# Side-chain swaps in a nanobody against an ERCC4 domain-containing protein

The target was an ERCC4 domain-containing protein from a Thorarchaeota archaeon, possibly just one domain of it: MPSEYIKTDQLIILRDTREQIRRFDSPYWSQHFKVEDCTLQRGDYSFKYNGVDYSSVFAIEYKRVCELLANIGSDDRDKFKKKISSCAQGTDFYRIVVEGSLAQFVDPLFCGNNIDRFLAFTTIYKWESENRNLKFEFIPDCNLGTTQLFAEMVIYQYIEGFIKYYAR

Starting nanobody, numbered sequentially along the chain: QVQLQESGGGLVEAGGSLRLSCLGSGLASSFLLVGWFRQAPGKEREFVASISIRTGSTNYADSVKGRFTISRDNAKNTVYLQMSSLKPEDTAVYYCAGFRPGRDRVWGQGTQVTVSS

Co-folded model of the target and the binder:
Amino acid sequence: MPSEYIKTDQLIILRDTREQIRRFDSPYWSQHFKVEDCTLQRGDYSFKYNGVDYSSVFAIEYKRVCELLANIGSDDRDKFKKKISSCAQGTDFYRIVVEGSLAQFVDPLFCGNNIDRFLAFTTIYKWESENRNLKFEFIPDCNLGTTQLFAEMVIYQYIEGFIKYYAR
Amino acid sequence: QVQLQESGGGLVEAGGSLRLSCLGSGLASSFLLVGWFRQAPGKEREFVASISIRTGSTNYADSVKGRFTISRDNAKNTVYLQMSSLKPEDTAVYYCAGFRPGRDRVWGQGTQVTVSS
Repeated sequence: MPSEYIKTDQLIILRDTREQIRRFDSPYWSQHFKVEDCTLQRGDYSFKYNGVDYSSVFAIEYKRVCELLANIGSDDRDKFKKKISSCAQGTDFYRIVVEGSLAQFVDPLFCGNNIDRFLAFTTIYKWESENRNLKFEFIPDCNLGTTQLFAEMVIYQYIEGFIKYYAR
Repeated sequence: QVQLQESGGGLVEAGGSLRLSCLGSGLASSFLLVGWFRQAPGKEREFVASISIRTGSTNYADSVKGRFTISRDNAKNTVYLQMSSLKPEDTAVYYCAGFRPGRDRVWGQGTQVTVSS
């Protein structure tokens, strides 16, 4: 359930138009708050609350675990690092929510690629150390069809927490 | 005890420009975000623009994009709203607000902007 401690009728989740999965459209969420499709400068999700747009300070990026591995371990690594650094430098709160577990991320047989998993593992902690407002948040990839609900819950809880601490 | 004070309002002709200032003791050390809001007679207070104190990143309401610029000078504990290409519908009392950790936002007392013609 969405938290009873914020005024969810004052919440609009901002969803980047490139998101192919329309998270938050289910009645479980839509009965409490609105979702607006828009082009975000940074990340895939942000929000408006009580008429204030927080996309200048709050950004959540969504990545599948195999996509993240490819970003870190391919020729696109430097471009991806620049994107992450820019988002972290341009916001006060930045999270990369990863669809998949850390166990999957480091498993050399997962995703069907030859990306160095030791390099990938150390990279995420190195980048978190370089950008204090950045965190990689791995969520379970459950075979019970609940992965998108967990993704939605993590995103929502970050938004709610930010509102309760900063948007009062 | 933190207080914000707006200044720079006044009467201006349509198409003109005006710069508002929001000054507060400890503004740069106290607030994550400072925003400008406006309230026309008989209407609810609406968001205009905001700026992150740490990063300088900005947001604007659609109605003012391209015409208004928010900026900050942390050394002076001041946030500015540069308004250009002013329209009669921009007429309102303009308020600044500071957003801070774990406490309610702080509002200024407001400054009147009137756009004639």

All structures and binding effects here were computed rather than measured, so they may be mistaken.

## Contacts across the three CDRs

Our model estimated that Asn59Gln/Gly102Tyr diminished binding. The binder's Asn59 had hydrogen-bonded to target Ser55 and Ser56, and its Gly102 backbone to target Tyr165 and Arg168. The mutant could not be placed reliably, so either enlarged side chain might have been responsible. The starting design remained the current lead.

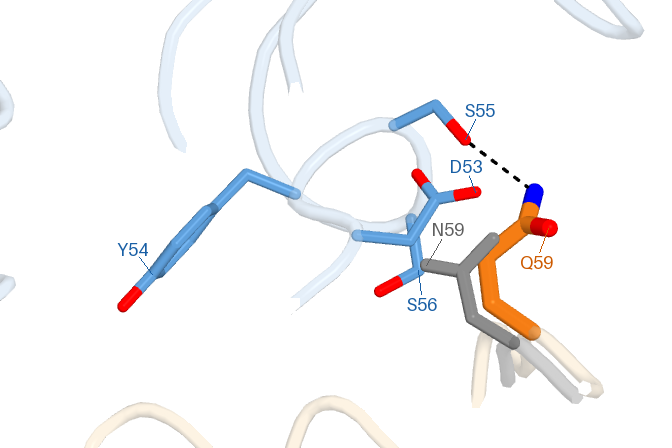
Asn59Gln beside target Asp53, Ser55 and Ser56, with the old side chain gray, the new one orange and target residues blue. Dashes in these pictures mark polar contacts in a single prediction; the text follows the consensus of the predictions, so the two can differ.

Introducing Leu33Phe gave an improvement in predicted binding. In CDR1, leucine had rested against target Tyr54, whereas phenylalanine reached both Tyr54 and Val57. The larger ring probably filled this hydrophobic patch better, and the mutant became the current lead.

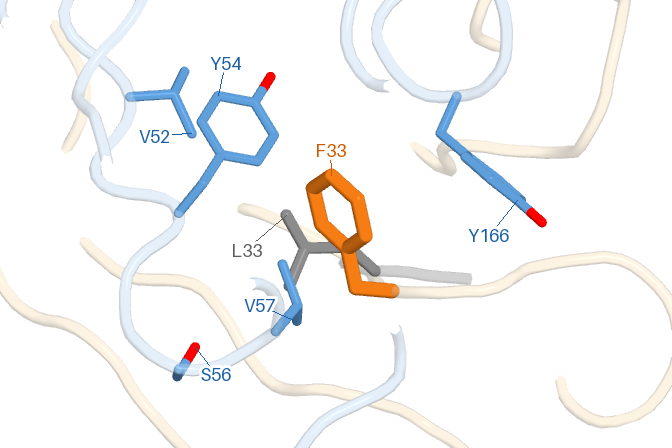
Leu33Phe among target Val52, Tyr54, Val57 and Tyr166.

Predicted affinity for Leu32Asn/Pro101Val fell sharply. The binder's Leu32 had lain against target Asp92 and Tyr166, and its Pro101 against target Tyr165 and Tyr166. No dependable structure emerged, but both swaps altered nonpolar neighbours of the same tyrosine.

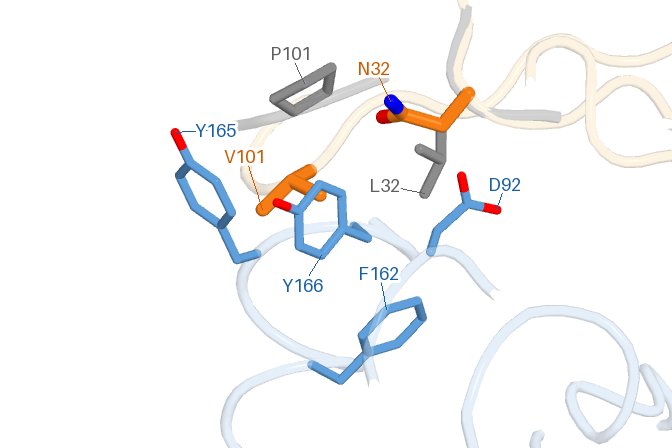
Leu32Asn/Pro101Val overlaid on the earlier pose, near target Asp92, Tyr165 and Tyr166.

Following Ser57Asn/Pro101Val, the nanobody was expected to bind far more weakly. Ser57 in CDR2 had touched target Ser56 and hydrogen-bonded to the target's Gly90 backbone. Asparagine may have been too long for that spot, though the pose was uncertain and the proline had changed too.

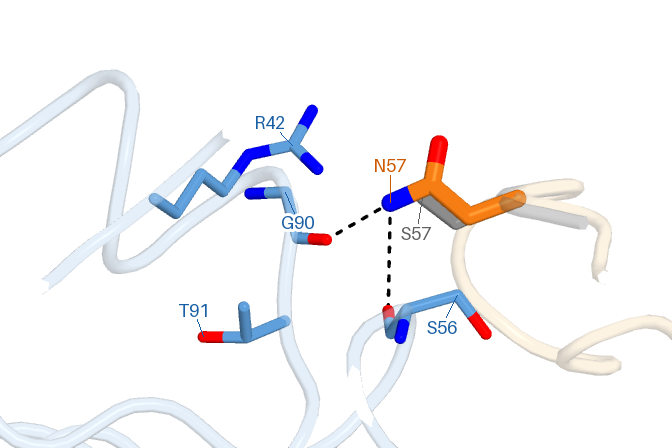
Ser57Asn near target Ser56, Gly90 and Thr91.

Consider Leu32Asn/Ser57Asn, which greatly worsened modelled binding. The binder kept Pro101 and still found no convincing position, so at least one asparagine was apparently harmful without any change to the proline.

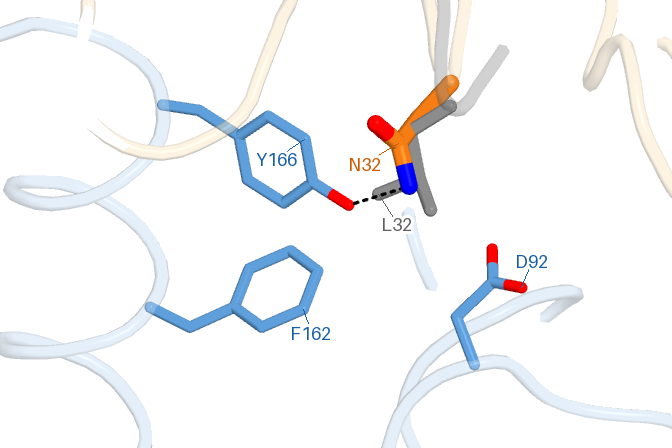
Leu32Asn beside target Asp92, Phe162 and Tyr166.

The model estimated that Leu32Gln/Thr58Ile cut binding severely. The binder's Thr58 had only grazed target Ser56, while its Leu32 had leaned on target Tyr166. Again a polar amide had replaced that leucine, hinting at a need for nonpolar packing, but the second swap and an unreliable structure left this unproven.

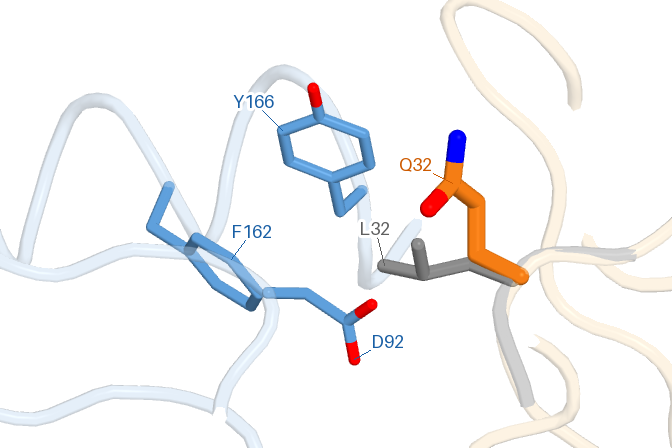
Leu32Gln overlaid on the earlier pose, near target Asp92, Phe162 and Tyr166.

## CDR3 and the target's C-terminus

Introducing Ser50Arg/Gly102His brought a steep decline in predicted binding. The binder's Ser50 had scarcely reached target Asp53 and Ser56, and its Gly102 had bonded backbone to backbone with target Tyr165. Both small residues became bulky, and without a trustworthy pose their effects could not be separated.

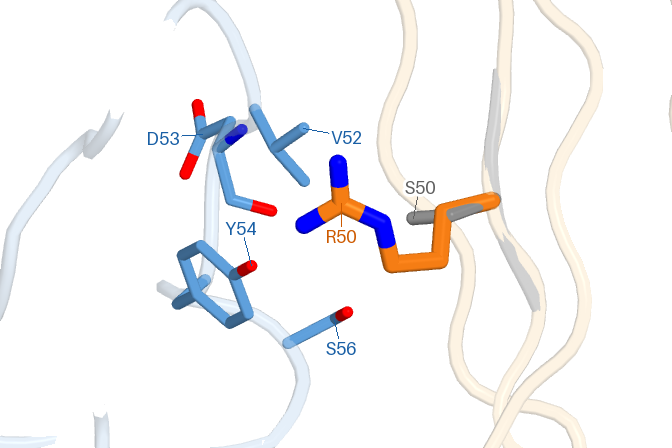
Ser50Arg overlaid on the earlier pose, near target Val52, Asp53, Tyr54 and Ser56.

Predicted affinity for Gly102Met/Arg105Phe went far down. The binder's Arg105 had hydrogen-bonded to the backbone of target Ala167 and Arg168. The new arrangement was unresolved, but a phenyl ring cannot donate such bonds, which may have loosened the hold on the target's tail.

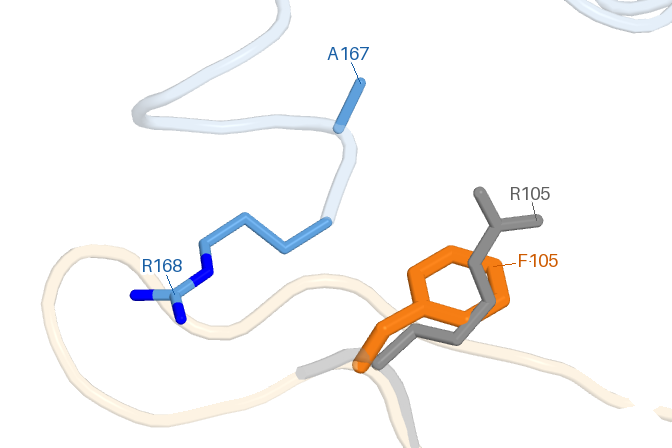
Arg105Phe overlaid on the earlier pose, beside target Ala167 and Arg168.

Following Gly102Met/Arg103Tyr, computed binding was weaker. The binder's Met102 kept the backbone bond to target Tyr165 and added packing there, but lacked glycine's bond to target Arg168. Binder position 103 stayed peripheral. The missing bond might explain the decline, although neither swap was tested alone.

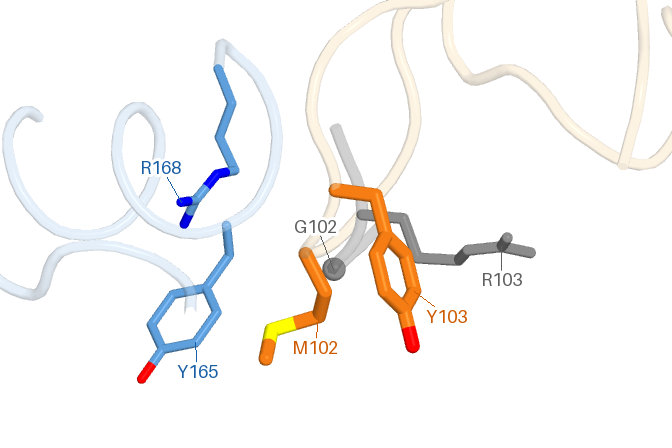
Gly102Met/Arg103Tyr beside target Tyr165 and Arg168.

Take Arg54Lys/Pro101Gln, which made predicted binding much worse. Arg54 in CDR2 had formed a salt bridge with target Asp92 and hydrogen bonds to the backbone of target Ala88 and Thr91. Lysine keeps the charge but lacks arginine's broad array of donors. That may have mattered, but the proline was also gone and the complex was poorly defined.

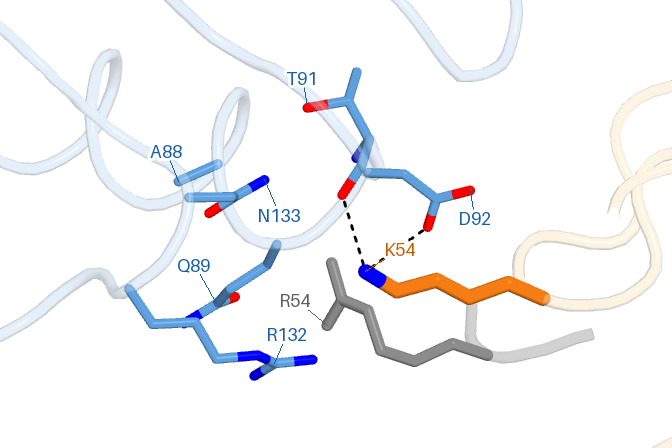
Arg54Lys near target Ala88, Thr91 and Asp92.

Our model estimated that Pro101Val alone reduced binding. Valine kept proline's contact with target Tyr166 but lost Tyr165. A new hydrogen bond from the binder's Asn59 to the target's Asp53 backbone apparently did not compensate, and the current lead still carried only Leu33Phe.

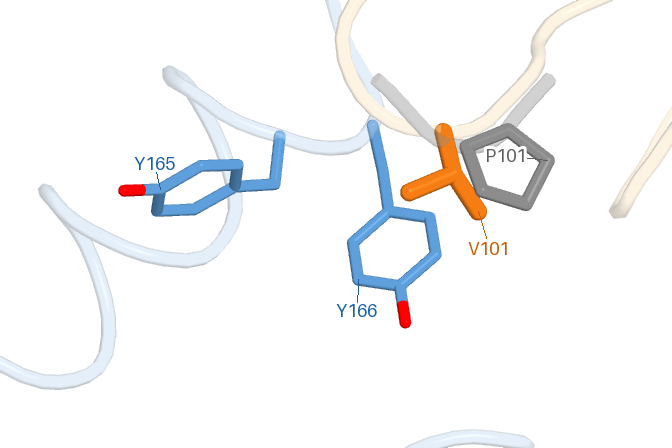
Pro101Val beside target Tyr165 and Tyr166.

## Around the target's Val52 to Val57 loop

Introducing Ser50Tyr/Pro101Val produced a large improvement in predicted binding. Where serine had hardly made contact, the binder's Tyr50 lay against target Val52, Asp53, Tyr54, Ser56 and Val57, and hydrogen-bonded to the backbone of Asp53 and Ser56. Elsewhere, binder Phe33 reached target Phe162 and binder Thr58 gained a bond to target Ser56, while binder Asn59 lost some hydrogen bonding.

Since Pro101Val alone had been unfavorable, the gain pointed to tyrosine, whose ring probably filled unused space while its hydroxyl engaged the loop. Both swaps went into the current lead.

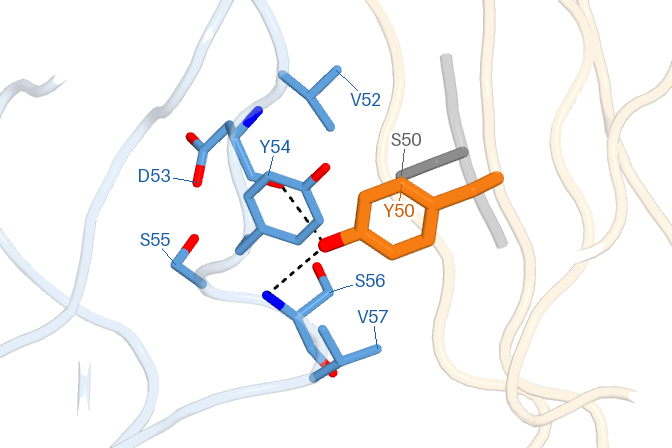
Ser50Tyr against the target loop from Val52 to Val57.

Predicted affinity for the reversion Phe33Leu went down. Leucine touched target Tyr54 and Val57 but missed Phe162, and the binder's Tyr50 lost its bond to the target's Ser56 backbone. This supported the idea that the site suited a larger nonpolar side chain.

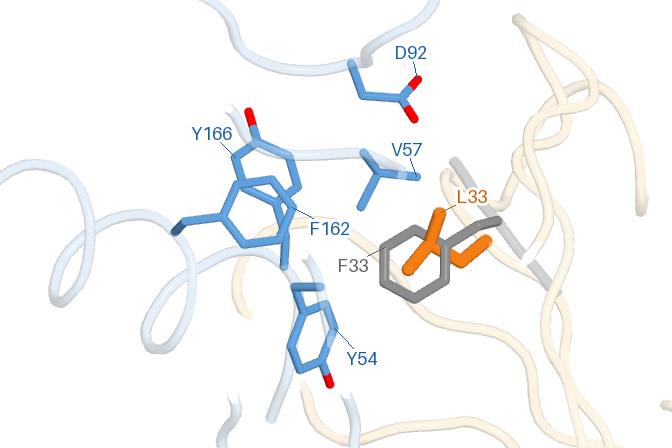
Phe33Leu among target Tyr54, Val57 and Phe162.

Following Asn59Thr, the nanobody was predicted to bind much more weakly. Threonine still hydrogen-bonded to target Ser56 but no longer touched target Asp53. The binder's Thr58 lost its bond to target Ser56, and its Tyr50 traded packing and a backbone bond at that serine for a side-chain bond. The shorter, branched residue seemed to unsettle its neighbours.

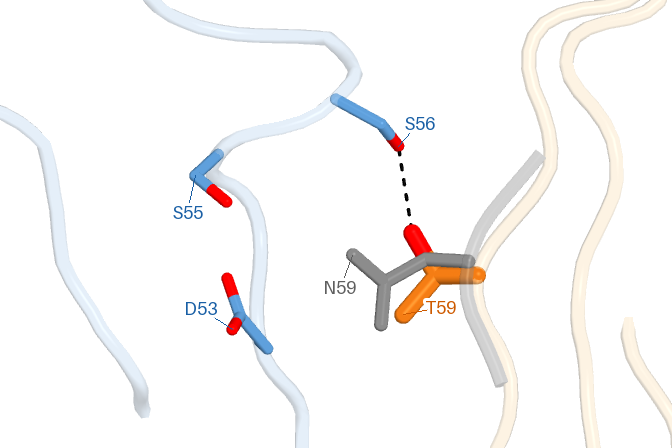
Asn59Thr beside target Asp53, Ser55 and Ser56.

## Around target Gly90, Asp92 and Tyr166

Consider Thr55Ser/Arg103Gln, which left modelled binding about the same. The binder's Ser55 gave up contact with target Thr91 but added a bond to the Gly90 backbone, and binder Arg54 gained one to the target's Gln89 backbone. Binder position 103 still only brushed target Arg168. The changes may have cancelled out, and neither swap was kept.

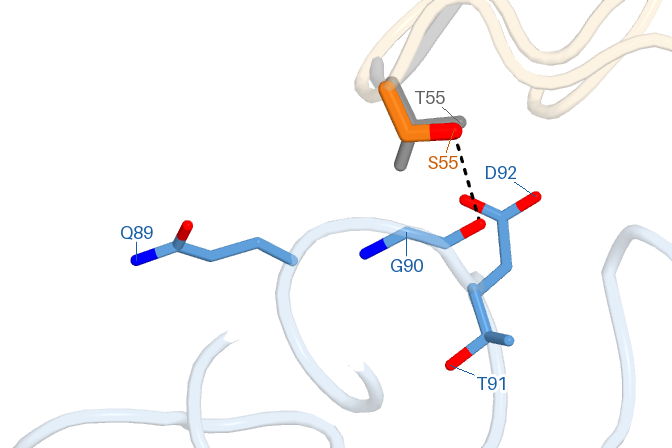
Thr55Ser near target Gln89, Gly90 and Thr91.

The model estimated that Arg54Lys/Asp104Gln greatly diminished binding. The binder's Lys54 hardly reached target Asp92, losing arginine's salt bridge and backbone bonds, while its neutral Gln104 lost the salt bridge to target Arg168. Either loss, or both, could have driven the drop.

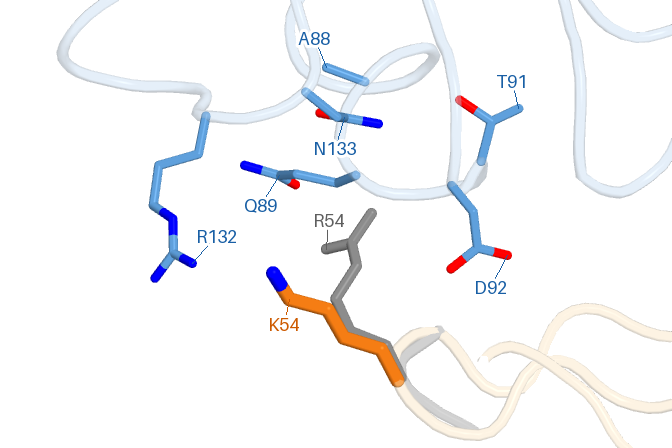
Arg54Lys beside target Ala88, Thr91 and Asp92.

Introducing Phe33Tyr led to a large decline in predicted binding. Tyrosine still touched target Tyr54 and gained a hydrogen bond to the target's Tyr166 backbone, but lost target Phe162. The binder's framework Phe37 also came off target Val52. Accommodating a hydroxyl probably cost more in packing than the new bond repaid.

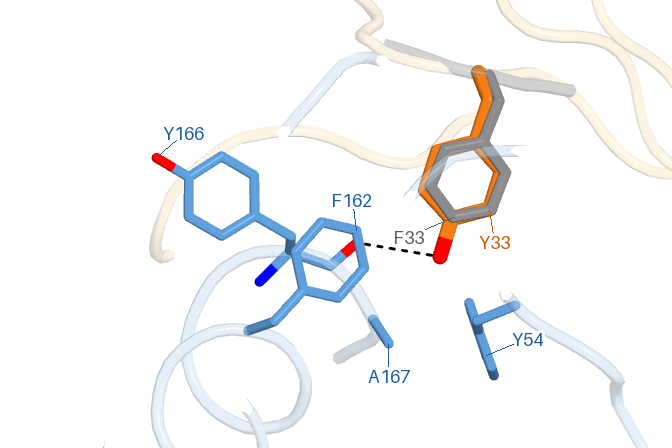
Phe33Tyr among target Tyr54, Phe162 and Tyr166.

Predicted affinity for Thr55Ser/Val101Thr went up. The binder's Ser55 touched target Gly90 but no longer Thr91, and its Thr101 met target Tyr166 as valine had. Binder Arg54 again bonded to the target's Gln89 backbone, but that had also happened in the neutral Thr55Ser/Arg103Gln mutant, so the contacts did not explain the gain. Both swaps were kept.

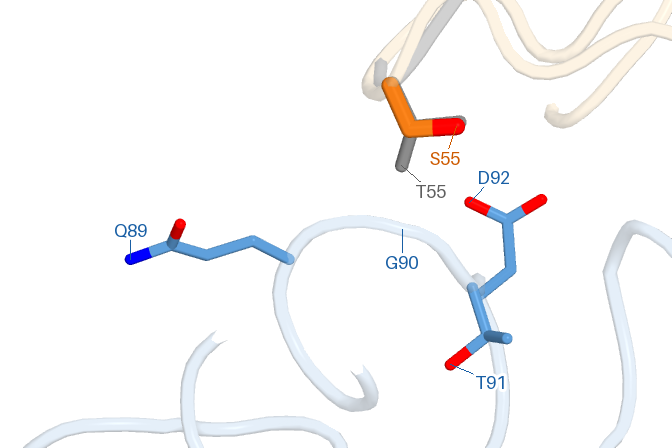
Thr55Ser beside target Gln89, Gly90, Thr91 and Asp92.

## The whole interface

The best design carried Leu33Phe/Ser50Tyr/Thr55Ser/Pro101Thr. Its interface was modelled with confidence, and its predicted binding was far better than that of the starting nanobody.

Its sequence: QVQLQESGGGLVEAGGSLRLSCLGSGLASSFLFVGWFRQAPGKEREFVAYISIRSGSTNYADSVKGRFTISRDNAKNTVYLQMSSLKPEDTAVYYCAGFRTGRDRVWGQGTQVTVSS

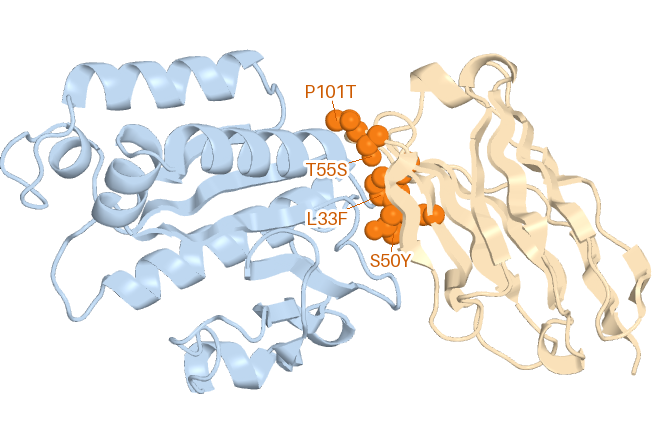
The final complex, with the target pale blue, the binder pale orange and side chains that differ from the start as orange spheres.

The predictions favored aromatic side chains against the target's Val52 to Val57 loop: tyrosine at binder position 50, for packing and backbone hydrogen bonds, and phenylalanine at 33, rather than leucine or tyrosine. Binder position 59 preferred asparagine to threonine, while framework Phe37 and Phe47 covered target Val52.

They also favored keeping the binder's Arg54 and Asp104 for salt bridges, Leu32 for nonpolar packing, and Ser57, Gly102 and Arg105 for hydrogen bonds, though that evidence came only from paired swaps. Binder Ser55 and Thr101 were favored together. The changes to avoid, on these predictions, were polar amides at binder position 32, bulk at 102, loss of the salt bridges, and extra hydrogen bonds bought at the expense of hydrophobic packing at 33.